Q: The target is a two-component system response regulator from unclassified Candidatus Altiarchaeales.

Target sequence: MVKILVIDDSLFERKAVLDILQNNGYRDVIEASEGNEGILKCGVENPDIVLLDLRMPGTDGLYVLDRIMEINPETKIIITSIIRDKKTIDDCIKRGACKYISKPISEKKLISAINDLLEGNI

Starting nanobody, numbered sequentially: QVQLVESGGGLVQPGGRLRLSCAASGFIFRVLIDQWYRQSPGTERELVAAILVDDDYRDYGDSVKGRFTISRDNAKTTVYLEMNSLKPEDTATYYCSAPDQYKRYWGRGTQVTVSS

A: Every structure and outcome here is computed rather than measured.

Q: The first candidate is I33Q+Q101R. The binder's Ile33 rests on target Leu40 and Gly43, while its Gln101 touches target Pro73 and forms backbone hydrogen bonds with Glu70 and Ile71. How does it fare?

A: It ranks better and becomes the parent, the design that further substitutions build on. Gln33 keeps the old contacts and hydrogen-bonds to the backbone of target Ile39 and Leu40. Arg101 preserves its predecessor's contacts, and binder Leu32 leaves target Arg67. The new hydrogen bonds may explain the gain, but neither substitution is tested alone.

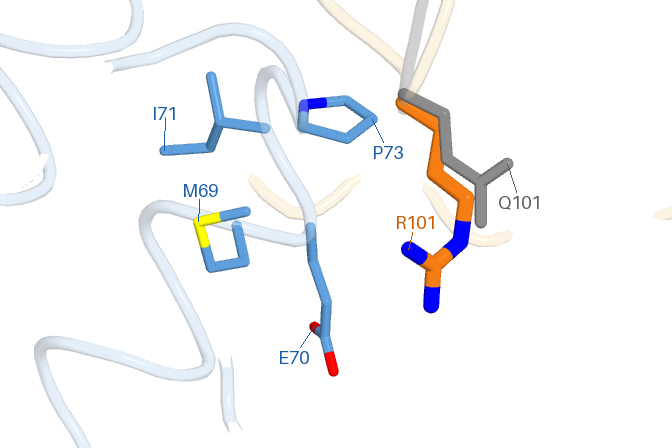
Q101R beside target Glu70, Ile71 and Pro73, with the old side chain gray, the new one orange and target residues blue. The close-ups each come from a single predicted structure, whose polar contacts are dashed; the text follows the consensus of the predictions, so the two can differ.

Q: What about L32W+A50L? Leu32 in CDR1 lies against target Glu70 and Ile71, and Ala50 in CDR2 against target Leu40.

A: This ranks far worse, and the binder cannot be placed reliably. Both side chains grow, so crowding is plausible, though either could be responsible.

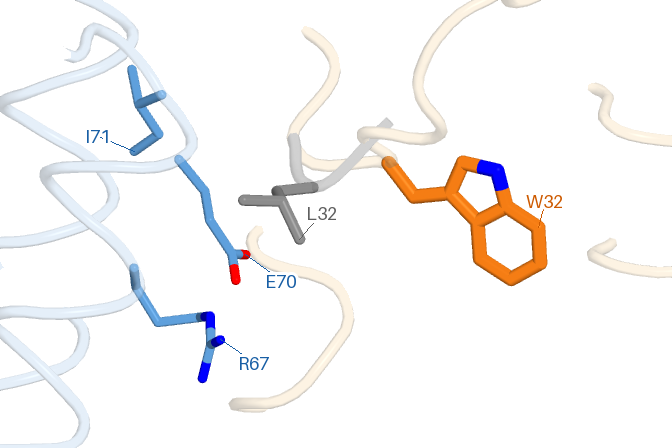
L32W laid onto the parent's pose, near target Arg67, Glu70 and Ile71.

Q: In Q35H+Y57E, binder Gln35 starts out touching target Val44 and hydrogen-bonding to the Gly43 backbone. Binder Tyr57 covers target Asn36, Glu37 and Leu40. What happens?

A: The pair is far inferior by the score, with no dependable model of the complex. Glutamate would replace a broad ring with a negative charge near target Glu37, and histidine might miss the backbone bond. Their effects cannot be separated.

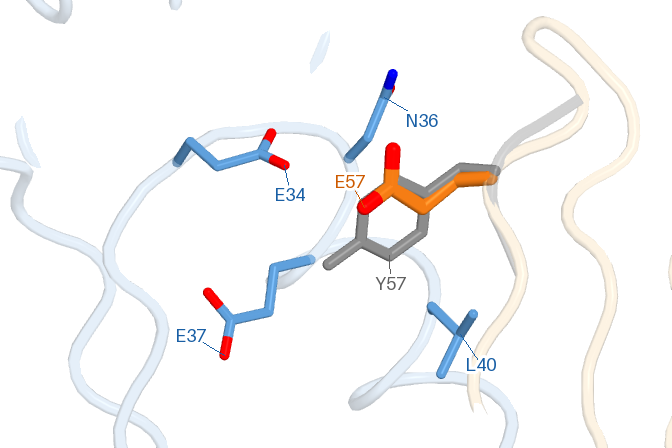
Y57E laid onto the parent's pose, near target Glu34, Asn36, Glu37 and Leu40.

Q: And L52K? The binder's Leu52 nestles among target Asn36, Ile39 and Leu40.

A: It is predicted to destabilize the complex greatly, and the binding geometry becomes uncertain. This largely nonpolar patch of helix probably offers little compensation for stripping water from a charged lysine.

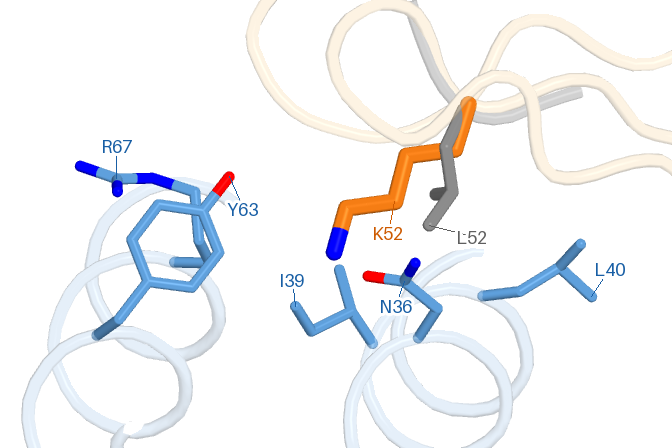
L52K laid onto the parent's pose, among target Asn36, Ile39, Leu40, Tyr63 and Arg67.

Q: D59L replaces a CDR2 aspartate that leans on target Leu40. How does leucine do?

A: It ranks far worse. No trustworthy arrangement emerges, so contacts cannot explain why. A hydrophobic neighbor on the target is evidently no guarantee that a hydrophobic substitution will help.

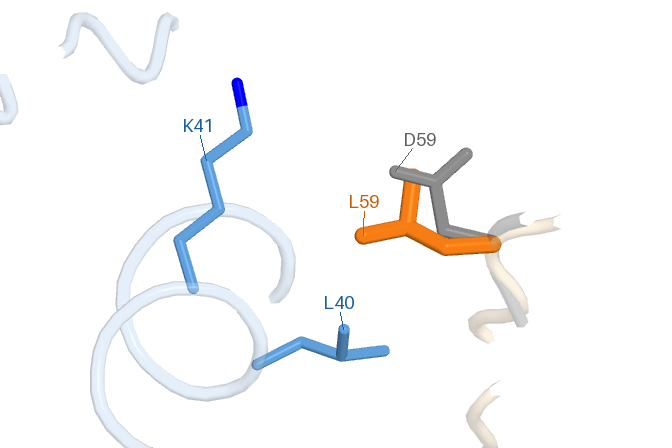
D59L beside target Leu40 and Lys41.

Q: Binder Asp55 touches target Asn36 and hydrogen-bonds to Tyr63. What does D55T do?

A: It is predicted to be helpful and is carried forward. Thr55 both touches and hydrogen-bonds to target Asn36, while binder Asp54 takes over the bond to Tyr63. The loop seems to share out its polar partners more effectively.

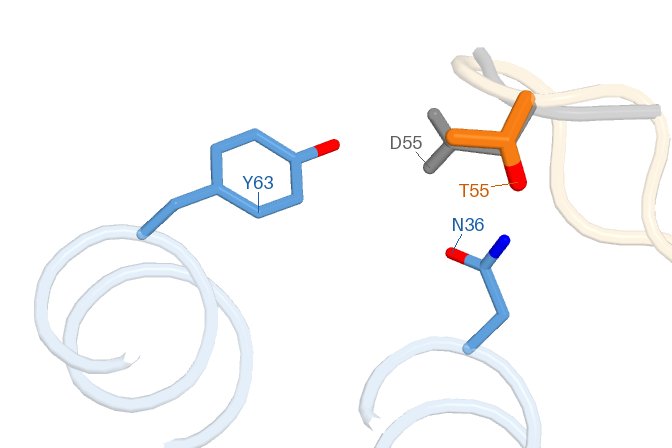
D55T with target Asn36 and Tyr63.

Q: Y102G removes a CDR3 ring that lies on target Pro73 and Glu74. What is the result?

A: The candidate is superior by the score and becomes the parent. Gly102 forms a backbone-to-backbone hydrogen bond with target Ile71. Binder Pro99 reaches target Gly43, although Arg101 loses target Pro73. Glycine's small size and flexibility probably let the main chain settle closer.

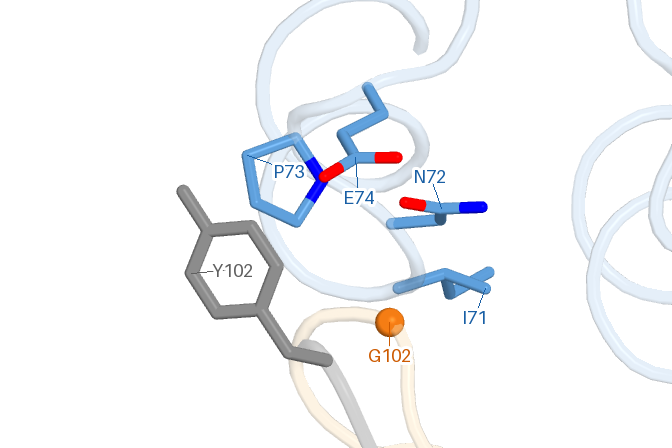
Y102G alongside target Ile71, Asn72, Pro73 and Glu74.

Q: Next is L52S+R104N. Binder Leu52 still meets target Asn36, Ile39 and Leu40, and binder Arg104 hydrogen-bonds to the backbone of target Gly43 and Val44. How does it compare?

A: It is predicted to be very harmful. Both new residues only graze the target. Binder Gln33 loses its bond to target Ile39, and Gln35 switches its bond from target Gly43 to Val44. Given L52K, losing leucine's nonpolar surface is a likely cause, though R104N may contribute.

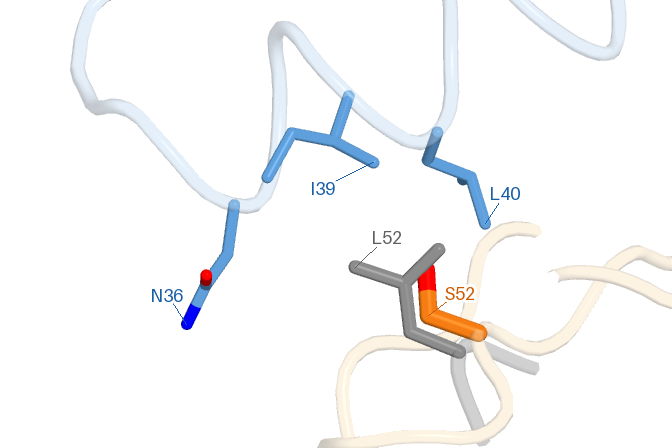
L52S facing target Asn36, Ile39 and Leu40.

Q: What of L32Y+D100F? Binder Leu32 sits against target Glu70 and Ile71, which binder Asp100 only brushes.

A: Together they are predicted to stabilize the complex, and both are kept. Tyr32 lies on target Arg67 and Glu70, while Phe100 remains marginal. Binder Asp54 gains a salt bridge to target Arg67 and contact with Tyr63. Binder Arg101 replaces Arg30 as the salt-bridge partner of target Glu70, and Gln35 slips off target Val44. The benefit may lie in this rearranged network, with neither substitution isolated.

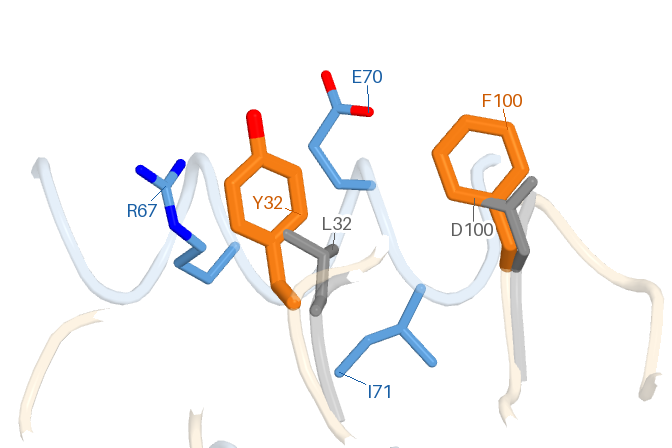
L32Y+D100F near target Arg67, Glu70 and Ile71.

Q: F100W+G102K changes that marginal phenylalanine and the glycine bonded to the backbone of target Ile71. Where does it rank?

A: Far below the parent. Lys102 gains a salt bridge to target Glu74 but loses the backbone bond, and Trp100 only skims target Ile71. An added charge pair may be poor compensation for the loop shape glycine allows, though tryptophan's bulk could also matter.

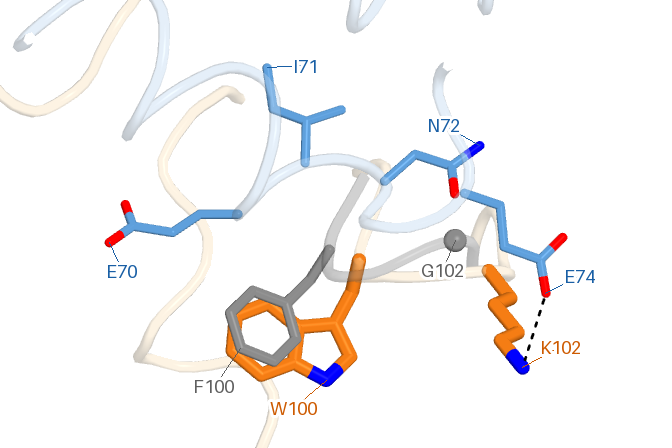
F100W+G102K with target Glu70, Ile71, Asn72 and Glu74.

Q: Consider Q35Y+T55N+Y57Q+F100N. In the parent, Gln35 bonds to the target's Gly43 backbone and Thr55 to its Asn36. Tyr57 covers target Asn36, Glu37 and Leu40, and Phe100 hardly engages. What is predicted?

A: A large destabilization. Tyr35 bonds to the backbone of target Leu40 and Asn55 keeps the Asn36 bond, but Gln57 reaches only Asn36. Binder positions 33, 50 and 57 all lose their packing against Leu40. Uncovering that leucine is a plausible cause, though no single substitution can be blamed.

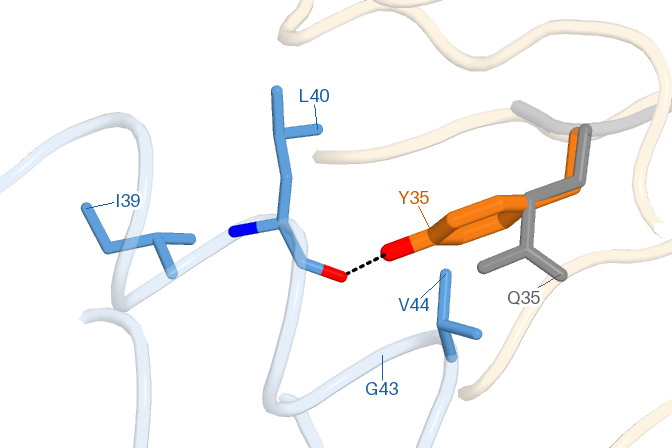
Q35Y beside target Ile39, Leu40, Gly43 and Val44.

Q: Binder Arg58 makes only glancing contact with target Leu40. Does R58T matter?

A: It is predicted to be harmless but brings no gain, so the parent stays. Thr58 is just as peripheral, which probably explains the tie.

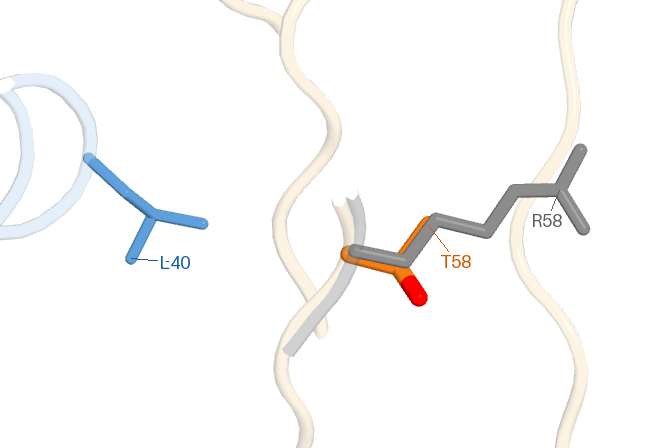
R58T near target Leu40.

Q: In I28P+F29G+D56G+R104E, binder Ile28, Phe29 and Asp56 have no lasting target contact, while Arg104 hydrogen-bonds to the target's Gly43 backbone. How does this set do?

A: It ranks better and is the new parent. Pro28, Gly29 and Gly56 stay out of steady contact, and Glu104 only grazes Gly43. Binder Pro99 gains target Ile71, but Gln33 and Gln35 lose their bonds to target Ile39 and Gly43, respectively. These contacts do not explain the improvement; altered loop shape is one possibility.

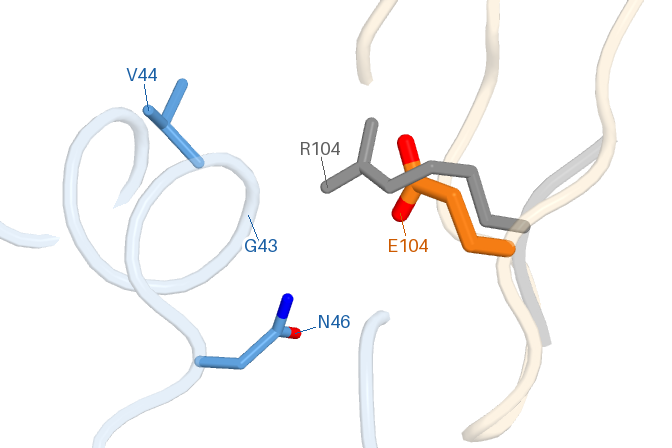
R104E near target Gly43, Val44 and Asn46.

Q: And F100M+G102S? Binder Phe100 brushes target Ile71, and Gly102 bonds to that residue's backbone.

A: The candidate is inferior by the score. Ser102 keeps the backbone bond and adds a hydrogen bond to target Asn72, while Met100 stays marginal, so the contacts give no clear reason. The loop may prefer glycine's flexibility, phenylalanine's shape, or both.

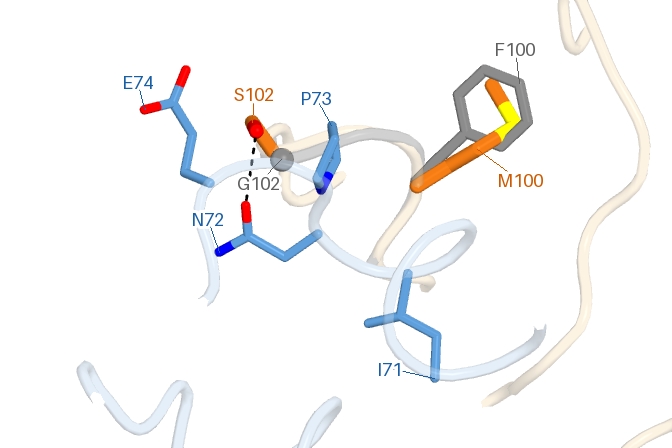
F100M+G102S alongside target Ile71, Asn72, Pro73 and Glu74.

Q: What about P28T+Q33M+D34M+E104Q? Binder Gln33 touches target Leu40 and Gly43 and bonds to the Leu40 backbone. Binder Pro28 and Asp34 lack steady contacts, and Glu104 skims Gly43.

A: It ranks about level and is not adopted. Met33 keeps the packing without the hydrogen bond, and the other new residues remain peripheral. Binder Gln35 regains its bond to target Gly43, while Thr55 loses its bond to target Asn36. Gains and losses may cancel.

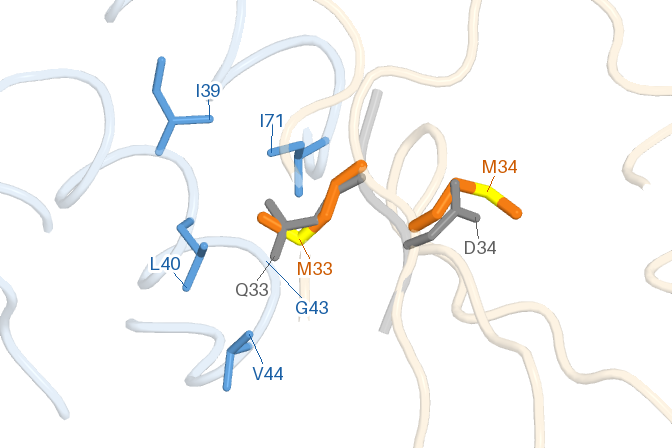
Q33M+D34M with target Ile39, Leu40, Gly43, Val44 and Ile71.

Q: Y57F takes the hydroxyl off the binder ring covering target Asn36, Glu37 and Leu40. What follows?

A: The substitution is predicted to be neutral, and tyrosine stays. Phe57 covers the same residues, suggesting that the ring does the work. That fits the poor showing of the candidates with glutamate or glutamine here.

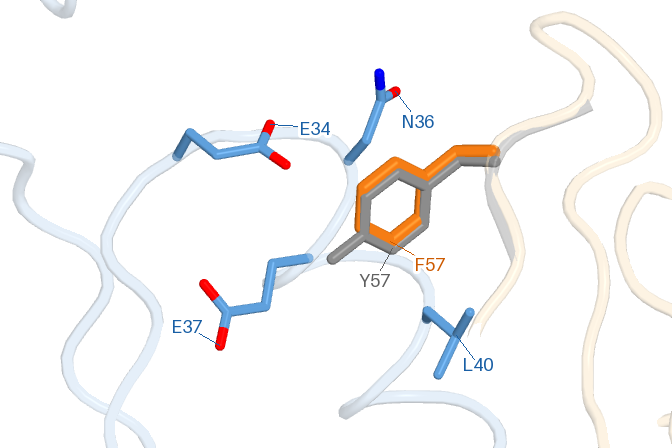
Y57F against target Glu34, Asn36, Glu37 and Leu40.

Q: Binder Asp54 hydrogen-bonds to target Tyr63 and forms a salt bridge with Arg67. How does D54S fare?

A: It ranks worse. Ser54 keeps the Tyr63 bond but cannot pair charges with Arg67, and binder Arg101 loses its backbone bond to target Glu70. The negative charge appears to supply something a hydroxyl cannot.

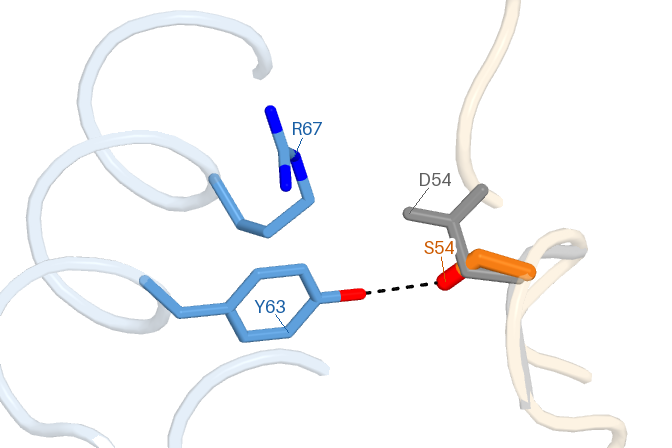
D54S with target Tyr63 and Arg67.

Q: What does E104F do, given that binder Glu104 scarcely reaches target Gly43?

A: The ranking is essentially unchanged, so the parent is retained. Phe104 settles against target Gly43 and Asn46, but extra contact at this edge seems to be worth little.

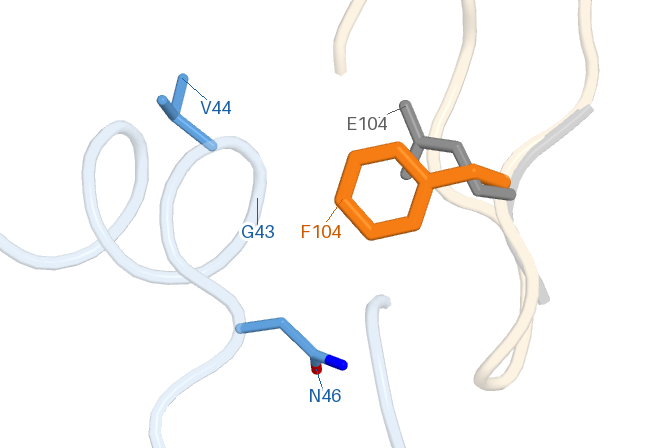
E104F beside target Gly43, Val44 and Asn46.

Q: And R30P+R58T? Binder Arg30 now has no steady partner on the target, and Arg58 just brushes target Leu40.

A: The pair is predicted to be harmless, without displacing the parent. Pro30 stays disengaged and Thr58 marginal, so neither arginine appears important to this interface.

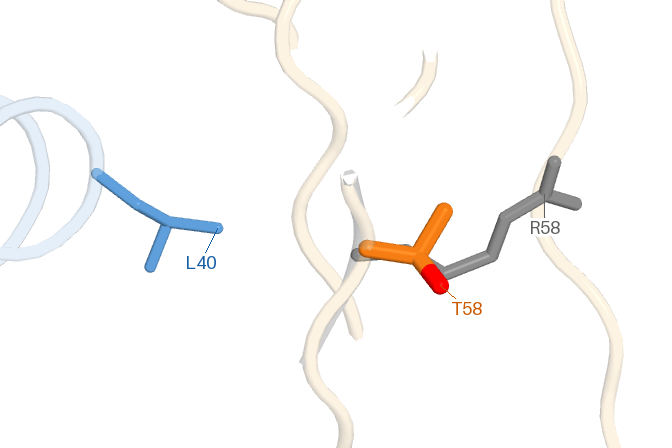
R58T shown with target Leu40.

Q: Which design is best overall?

A: The one carrying I28P+F29G+L32Y+I33Q+D55T+D56G+D100F+Q101R+Y102G+R104E. It ranks far better than the start, and its interface is predicted with confidence.

Its sequence: QVQLVESGGGLVQPGGRLRLSCAASGFPGRVYQDQWYRQSPGTERELVAAILVDTGYRDYGDSVKGRFTISRDNAKTTVYLEMNSLKPEDTATYYCSAPFRGKEYWGRGTQVTVSS

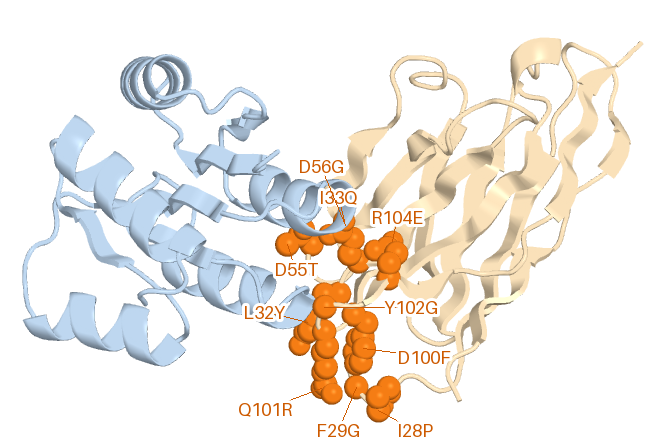
The final complex, with the target pale blue, the binder pale orange and side chains that differ from the start as orange spheres.

Q: What does this target want from a binder?

A: The predictions favor covering the target helix from Asn36 to Val44, especially Leu40. Binder Gln33, Ala50, Leu52, Tyr57 and Asp59 surround that leucine, while Gln35 and Leu47 meet target Val44. The preferred binder has leucine at 52, an aromatic ring at 57 and threonine at 55 to bond with target Asn36. Glutamine at 33 reaches the target backbone, although a candidate with methionine there ranks similarly.

On the target's other contacted helix, they favor an acidic binder residue at 54 for target Tyr63 and Arg67, and the best design lays Tyr32 over target Arg67 and Glu70. CDR3 holds target Glu70 and Ile71 largely through backbone bonds from positions 101 and 102, with glycine preferred at 102.

The predictions argue against lysine at binder position 52, leucine at 59 and losing the charge at 54. Less certainly, because the substitutions come in groups, they disfavor serine at 52, nonaromatic polar residues at 57, rings at 35, and tryptophan at 32 combined with leucine at 50. Positions 30, 58 and 104 look tolerant, and an added contact alone does not ensure a better rank.